# Editing an antibody Fv against the UPF0125 protein Lsai_1036

The starting design was an antibody Fv that sat with its three VH loops against a largely acidic surface of Lsai_1036, a UPF0125 protein from Legionellaceae. All structures and outcomes here were computed, so each verdict reflects a prediction and not an assay.

Target: MIKVEVVYVPVTKAVVHRALDLKPGATVSDALHASEIYEIHPETRGYSVGIFSKQVSLAHVLKEGDRIEIYRPLILDPKESRRKKANVLSEKNKI

Starting design: VH: EVQLVESGGGLVQPGGSLRLSCAASGFDFKYYIMNWVRQAPGKGLEWVGFIRDFQKDETTEYSTSVKGRFTISRDNSKNTLYLQMNSLRAEDTAVYYCARMTKEMGFNFWGQGTLVTVSS VL: DIQMTQSPSSLSASVGDRVTITCRASSSISSVHWYQQKPGKAPKLLIYDTSSLASGVPSRFSGSGSGTDYTLTISSLQPEDFATYYCQQNSSVPITFGQGTKLEIK

Co-folded model of the target and the binder:
Amino acid sequence: MIKVEVVYVPVTKAVVHRALDLKPGATVSDALHASEIYEIHPETRGYSVGIFSKQVSLAHVLKEGDRIEIYRPLILDPKESRRKKANVLSEKNKI
Amino acid sequence: EVQLVESGGGLVQPGGSLRLSCAASGFDFKYYIMNWVRQAPGKGLEWVGFIRDFQKDETTEYSTSVKGRFTISRDNSKNTLYLQMNSLRAEDTAVYYCARMTKEMGFNFWGQGTLVTVSS
Amino acid sequence: DIQMTQSPSSLSASVGDRVTITCRASSSISSVHWYQQKPGKAPKLLIYDTSSLASGVPSRFSGSGSGTDYTLTISSLQPEDFATYYCQQNSSVPITFGQGTKLEIK
């Protein structure tokens, strides 16, 4: 298993920060789906993503310790929503 | 648009077998936990079982009422969920729903259901 | 196994009323989901993760609770809210539903 993270800062909601355990050879796409980010934040479908400030494709193969960052498109919005602590998946949702 | 369409329901004798299918579209099927939920006429909802996504090796879980008699499988190349029902009993009479699940959102999409009647 | 018990099993209310349905788990769980089902139709997700509204669900619906005690509230009942309501847990396998609450409008 490799340990990776998915991070997304939405405009109007709490920061999403998900820690994941994935099989070796898992891609960015696999991590995004495992994080459930597309369900919780549907706007993220089609956003670009990066690892340590470098943009990567959805097919990019992950390594231990990778942090996947989902980038909001640049827009002229002078106000940002309040941030909250990142959500952590609990063991109580083991399904 | 997410769609789930069940088929294969019908009339079957006690002790018989039946296979249900659920055709999925509008989402990347292999990534989702897929469930069967049933509802006997005039009764509440009862979870039958699920099959996990490919990242969890498509392992299955069942309610105690069906374990050993029912088998859930999936074919990700056909976006199809299956329920093989063996040793059917009168109490298995129900509408069977296919439902997509995520851990955080529960059953966020449901099919229309297919009726299974187990009767002599 | 975690048993989910809803109260009341049925109730009648008038348009405009505030309605509260409760759901109690037999042991502590992390969250519940709520579904609405109209006759002859599949269930529809209303509330997930205790308090989050599903897409397209009117703001008169709200959810709350923790541990073993959870509630669904309709702040101003509308005629289209006539339905049966179910709570559901997926904190542990087997996944279980409450027995349902039938809401009738006077």

Residues are numbered sequentially along each chain, not by an antibody scheme. In CDR-H1, VH Tyr31 met target Ser29, Asp30 and His33, while VH Tyr32 reached target Glu39. In CDR-H2, VH Gln55 and Asp57 engaged target Asp30 and Lys23, respectively. CDR-H3 covered target Arg18, Glu36, Glu39 and Ile40. Each variant was built on, and compared with, the best design so far, called the reference.

## 1. VH Q55G

VH Gln55 lay against target Asp30 and hydrogen-bonded to its backbone. The predicted effect of Q55G on binding was unfavorable, and the starting design remained the reference.

The variant could not be placed reliably on the target. Glycine has no side chain and makes a loop more flexible, and either property may have contributed.

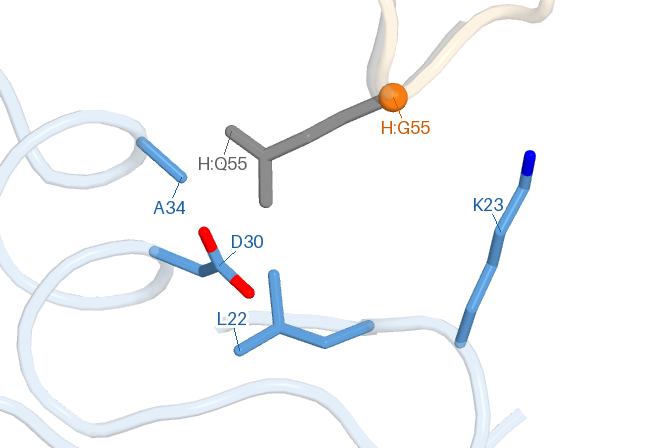
VH Q55G beside target Leu22, Lys23, Asp30 and Ala34, with the old side chain in gray, the new residue in orange and target residues in blue. The close-ups each come from a single predicted structure, whose polar contacts are dashed; the text follows the consensus of the predictions, so the two can differ.

## 2. VH Y32F

Y32F removed the hydroxyl from VH Tyr32, which both hydrogen-bonded to target Glu39 and rested on it. In the model, this variant performed better than the reference, and the edit was carried forward.

VH Phe32 still rested on the glutamate, but the hydrogen bond was gone, as was one from VH Asn108 to the same residue. The ring apparently sufficed here, although these contacts do not explain the gain.

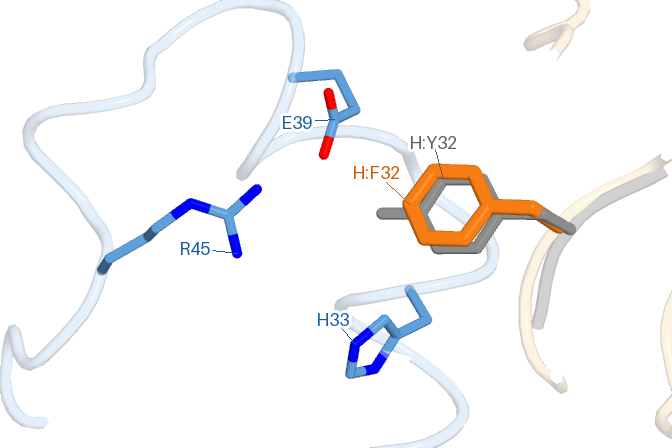
VH Y32F with target His33, Glu39 and Arg45.

## 3. VH Q55L and E104Q

Q55L replaced the glutamine on target Asp30. E104Q neutralized VH Glu104, which formed a salt bridge with target Arg18, touched Ile40 and made a backbone hydrogen bond to Glu36, whose negative charge lay close to its own. The variant was predicted to bind more avidly than the reference, and both edits were kept.

VH Leu55 leaned on target Asp30 without the hydrogen bond. VH Gln104 hydrogen-bonded to target Arg18 and retained the Glu36 and Ile40 contacts. The amide plausibly relieved repulsion while still serving the arginine, but neither edit can be credited separately.

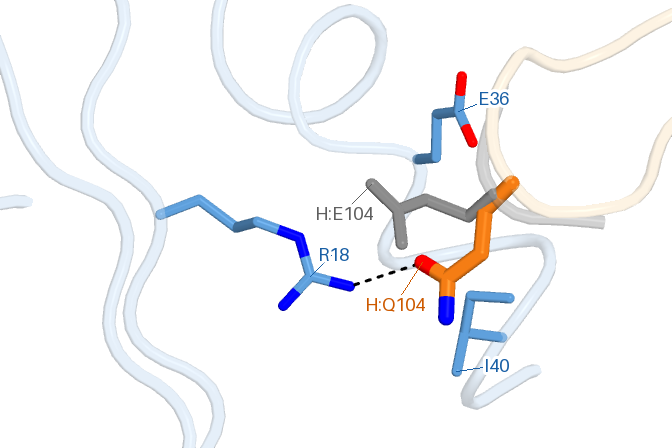
VH E104Q with target Arg18, Glu36 and Ile40.

## 4. VH D28T

VH Asp28 only grazed target His33. The computed effect of D28T on binding was essentially null, so the reference stood.

VH Thr28 grazed the same histidine, suggesting a position too peripheral for this loss of charge to matter.

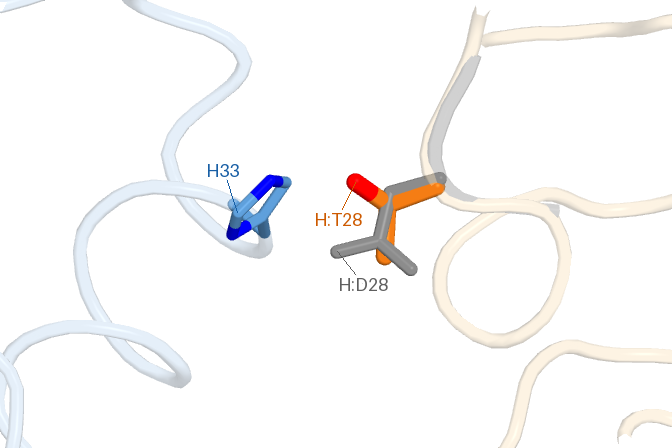
VH D28T near target His33.

## 5. VH L55W

L55W put the largest side chain where VH Leu55 contacted target Asp30. Against the target, the modelled variant performed far worse than the reference and was dropped.

No dependable pose emerged. The rigid indole may have been too bulky for a space that accommodated leucine.

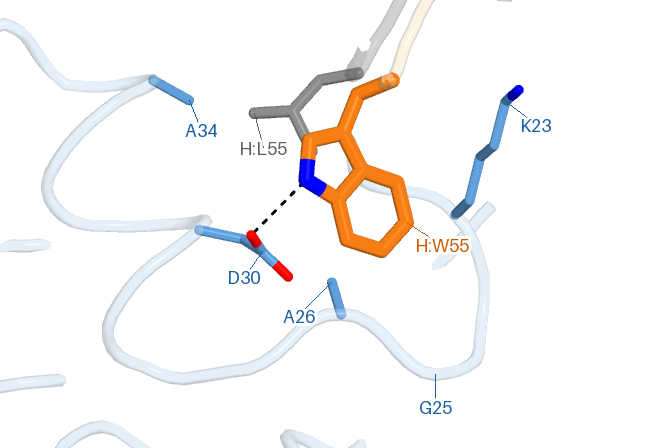
VH L55W with target Lys23, Gly25, Ala26, Asp30 and Ala34.

## 6. VH Y31N and Q104V

VH Tyr31 hydrogen-bonded to target Ser29 and Asp30 and lay across Asp30 and His33, while VH Gln104 contacted target Arg18, Glu36 and Ile40. With Y31N and Q104V, the variant was expected to bind far less avidly than the reference, and neither edit was kept.

Its placement was too uncertain to assign contacts. Asparagine lacks tyrosine's ring and reach, and valine's side chain cannot hydrogen-bond to arginine, so either edit or both could have been responsible.

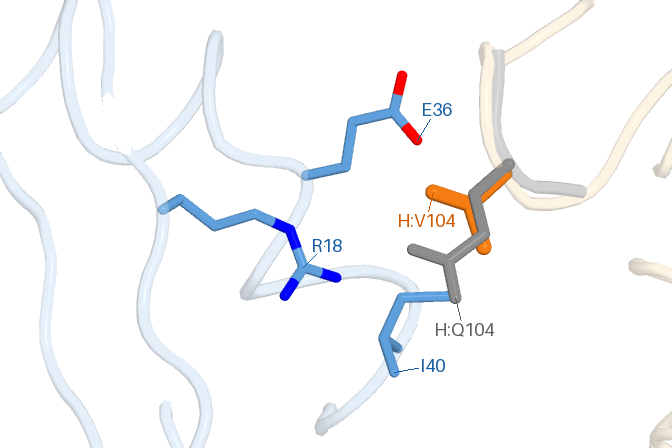
VH Q104V with target Arg18, Glu36 and Ile40, the variant laid onto the earlier design's pose.

## 7. VH L55Y

L55Y exchanged the leucine against target Asp30 for a ring bearing a hydroxyl. Its predicted effect on binding was strongly unfavorable, and leucine stayed.

The model again gave no trustworthy pose. Together with tryptophan, this suggested that large aromatics fit poorly here, while glycine had hinted that some side chain was needed.

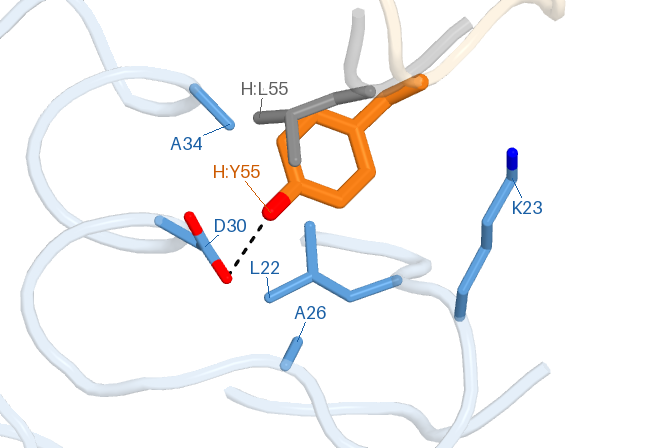
VH L55Y with target Leu22, Lys23, Ala26, Asp30 and Ala34.

## 8. VH L55D and Q104L

L55D introduced an acid where leucine touched target Asp30, and Q104L removed the amide bonded to target Arg18. In the prediction, the pair performed far worse than the reference and was discarded.

No reliable complex was available to inspect. Repulsion between the two aspartates is one reasonable explanation and the loss of the arginine's polar partner is another, but this variant could not separate them.

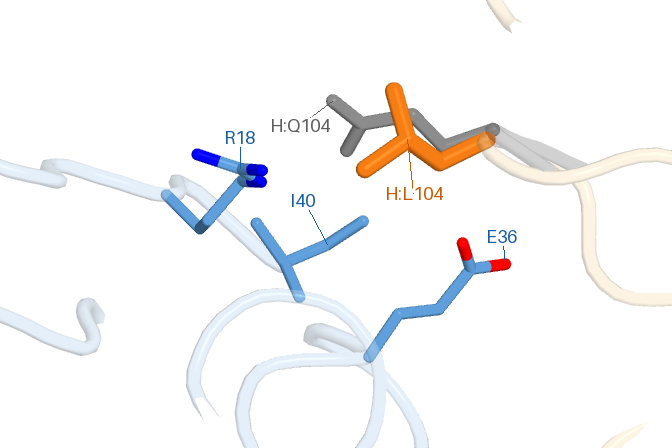
VH Q104L with target Arg18, Glu36 and Ile40, the variant superimposed on the earlier design's pose.

## 9. VH F54N

VH Phe54 made only glancing contact with target Asp30. The F54N variant was predicted to bind about as well as the reference, which was retained.

VH Asn54 brushed target Lys23 instead. Unlike its neighbor at VH 55, this side chain seemed to contribute little.

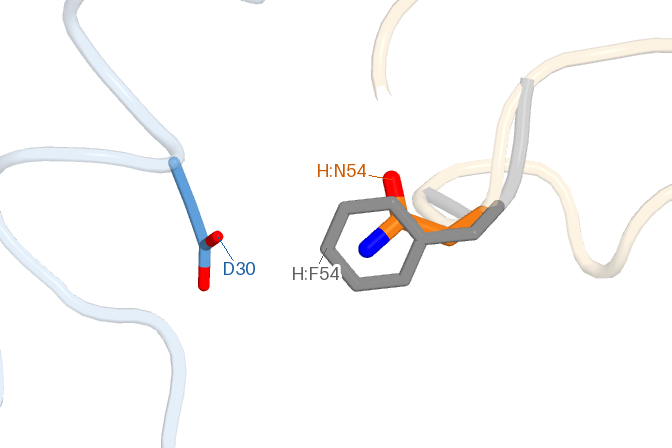
VH F54N near target Asp30.

## 10. VH N108E

VH Asn108, having lost its hydrogen bond with the Y32F edit, only skimmed target Glu39. The computed effect of N108E on binding was neutral, and the edit was not adopted.

VH Glu108 made no persistent target contact, and the salt bridge from VH Arg100 to target Glu39 disappeared. The contacts do not explain why that loss carried no evident cost.

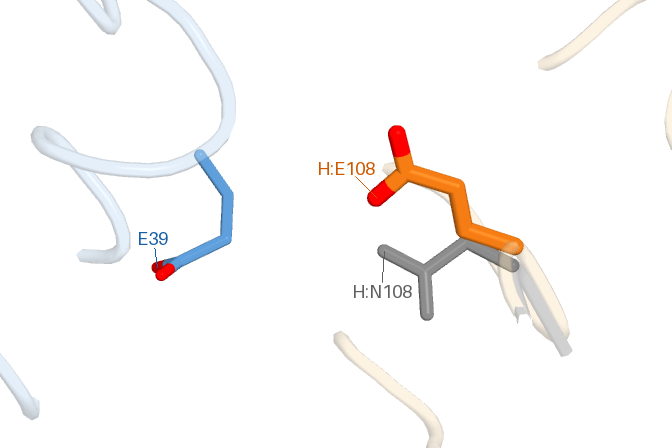
VH N108E near target Glu39.

## 11. VH D57Q

D57Q took the charge from VH Asp57, which formed a salt bridge with target Lys23. The modelled variant performed worse than the reference, so aspartate stayed.

VH Gln57 scarcely reached the lysine. A neutral amide was probably a poor substitute for the charge pair.

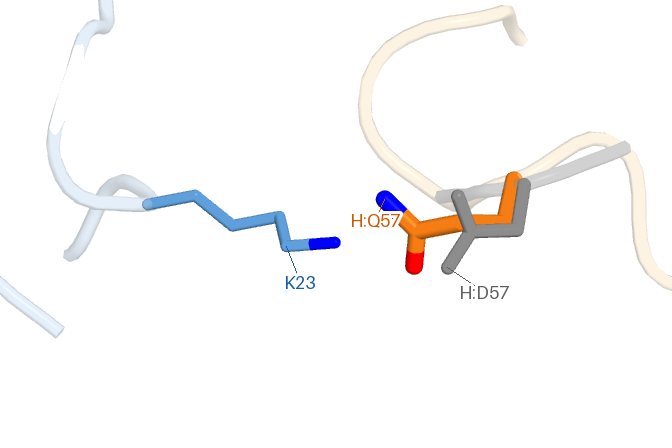
VH D57Q with target Lys23, the old binder laid onto the new pose.

## 12. VH T102V

In the reference, VH Thr102 sat against target Glu36, without the hydrogen bond it had made in the starting design. The T102V variant was expected to bind more avidly and became the new reference.

VH Val102 contacted both target Glu36 and Glu39, and VH Lys103 now also pressed against Glu36. Valine resembles threonine in shape, with a methyl replacing the hydroxyl. It probably suited the carbon stems of the glutamates, which offer nonpolar surface despite their charged tips.

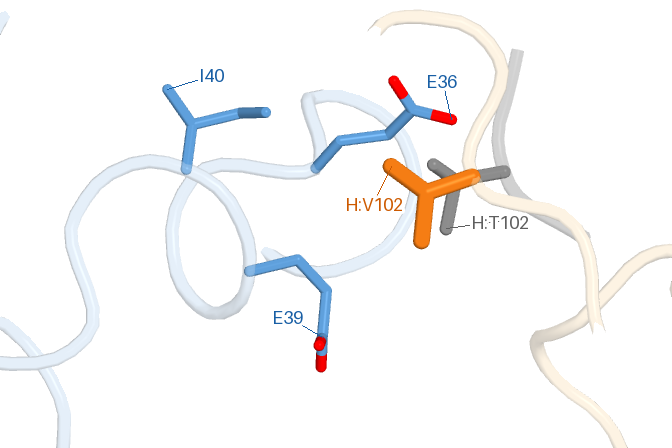
VH T102V with target Glu36, Glu39 and Ile40.

## 13. VH Y31H and L55A

These edits shrank VH Tyr31, which engaged target Ser29, Asp30 and His33, and VH Leu55, which also touched Asp30. Their joint effect on binding was predicted to be strongly unfavorable, and both were rejected.

VH His31 hydrogen-bonded to and rested on target His33 but lost the other two partners. VH Ala55 still touched target Asp30 and gained a backbone-to-backbone hydrogen bond with Lys23, against which VH Phe54 now settled. Elsewhere, VH Asp57 lost its salt bridge to target Lys23, VH Gln104 its backbone bond to Glu36, and VH Met105 its contact with Glu39. Changes across all three loops suggested that the binder had shifted, though neither edit alone could be blamed.

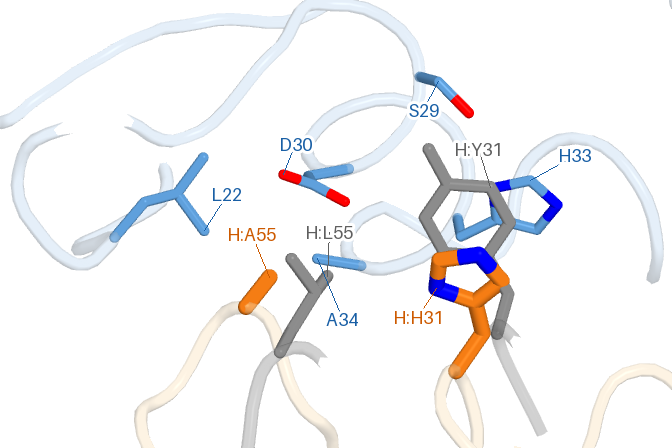
VH L55A and Y31H with target Leu22, Ser29, Asp30, His33 and Ala34.

## 14. VH L55I and R100N

L55I moved the branch point of the side chain on target Asp30, and R100N replaced the arginine salt-bridged to target Glu39. In the model, the variant performed far worse than the reference and was set aside.

VH Ile55 touched target Asp30 and Ala34, while VH Asn100 found no stable partner. The contacts made the arginine the likelier cause, but the pair alone could not establish that.

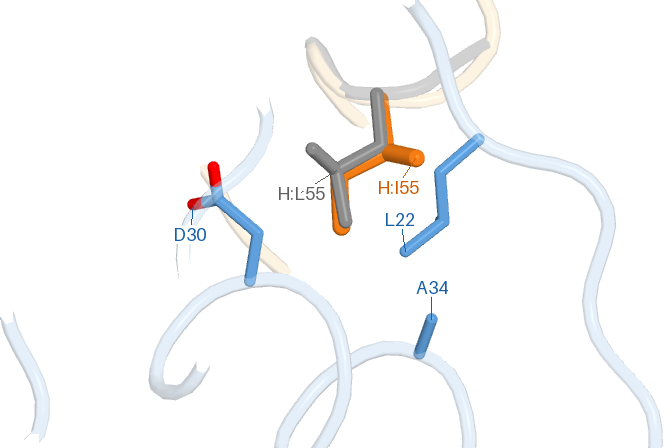
VH L55I with target Leu22, Asp30 and Ala34, the old binder superimposed on the new pose.

## 15. VH R100N

Here R100N alone replaced the arginine paired with target Glu39. The variant was predicted to bind far less avidly than the reference, and arginine was kept.

VH Asn100 again made no lasting target contact. This edit was thus sufficient for a large loss, leaving the effect of L55I unresolved. Asparagine is short and uncharged, but the missing salt bridge may not be the whole reason, since N108E lost it without evident cost. The arginine might also have supported the loop's shape or offset nearby negative charge.

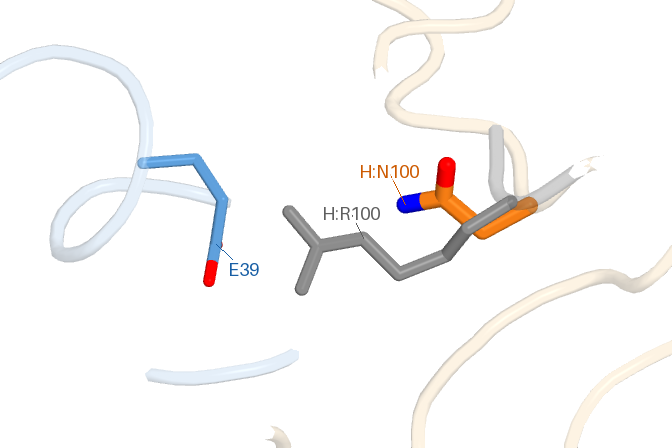
VH R100N near target Glu39.

## The final design and what the target favors

The best design was variant 12, carrying VH Y32F, Q55L, T102V and E104Q. Its predicted binding was far better than that of the starting design, and its interface was modelled with confidence.

Final design: VH: EVQLVESGGGLVQPGGSLRLSCAASGFDFKYFIMNWVRQAPGKGLEWVGFIRDFLKDETTEYSTSVKGRFTISRDNSKNTLYLQMNSLRAEDTAVYYCARMVKQMGFNFWGQGTLVTVSS VL: DIQMTQSPSSLSASVGDRVTITCRASSSISSVHWYQQKPGKAPKLLIYDTSSLASGVPSRFSGSGSGTDYTLTISSLQPEDFATYYCQQNSSVPITFGQGTKLEIK

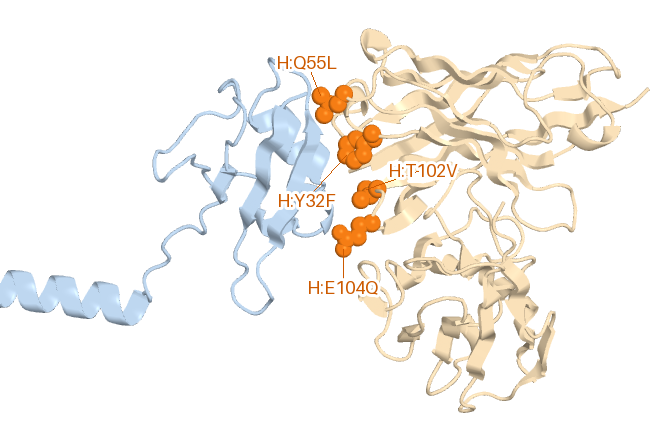
The whole final complex, with the target in pale blue, the binder in pale orange and side chains that differ from the start as orange spheres.

The predictions favored two charged anchors, VH Arg100 facing target Glu39 and VH Asp57 facing target Lys23. Beside the target's glutamates, they preferred nonpolar packing by VH Phe32 and Val102 to the hydroxyl-bearing counterparts. Evidence from paired edits, and therefore less certain, supported tyrosine at VH 31 against target Ser29, Asp30 and His33, and a neutral, hydrogen-bonding glutamine at VH 104 between target Arg18 and Glu36. At VH 55, a medium-sized side chain such as leucine suited the surface at target Asp30. The edits tried at VH 28, 54 and 108 made little difference.

The predictions argued against glycine or large aromatics at VH 55 and against replacing either charged anchor with a neutral amide. More tentatively, they disfavored aspartate or alanine at VH 55, smaller residues at VH 31 and purely nonpolar ones at VH 104.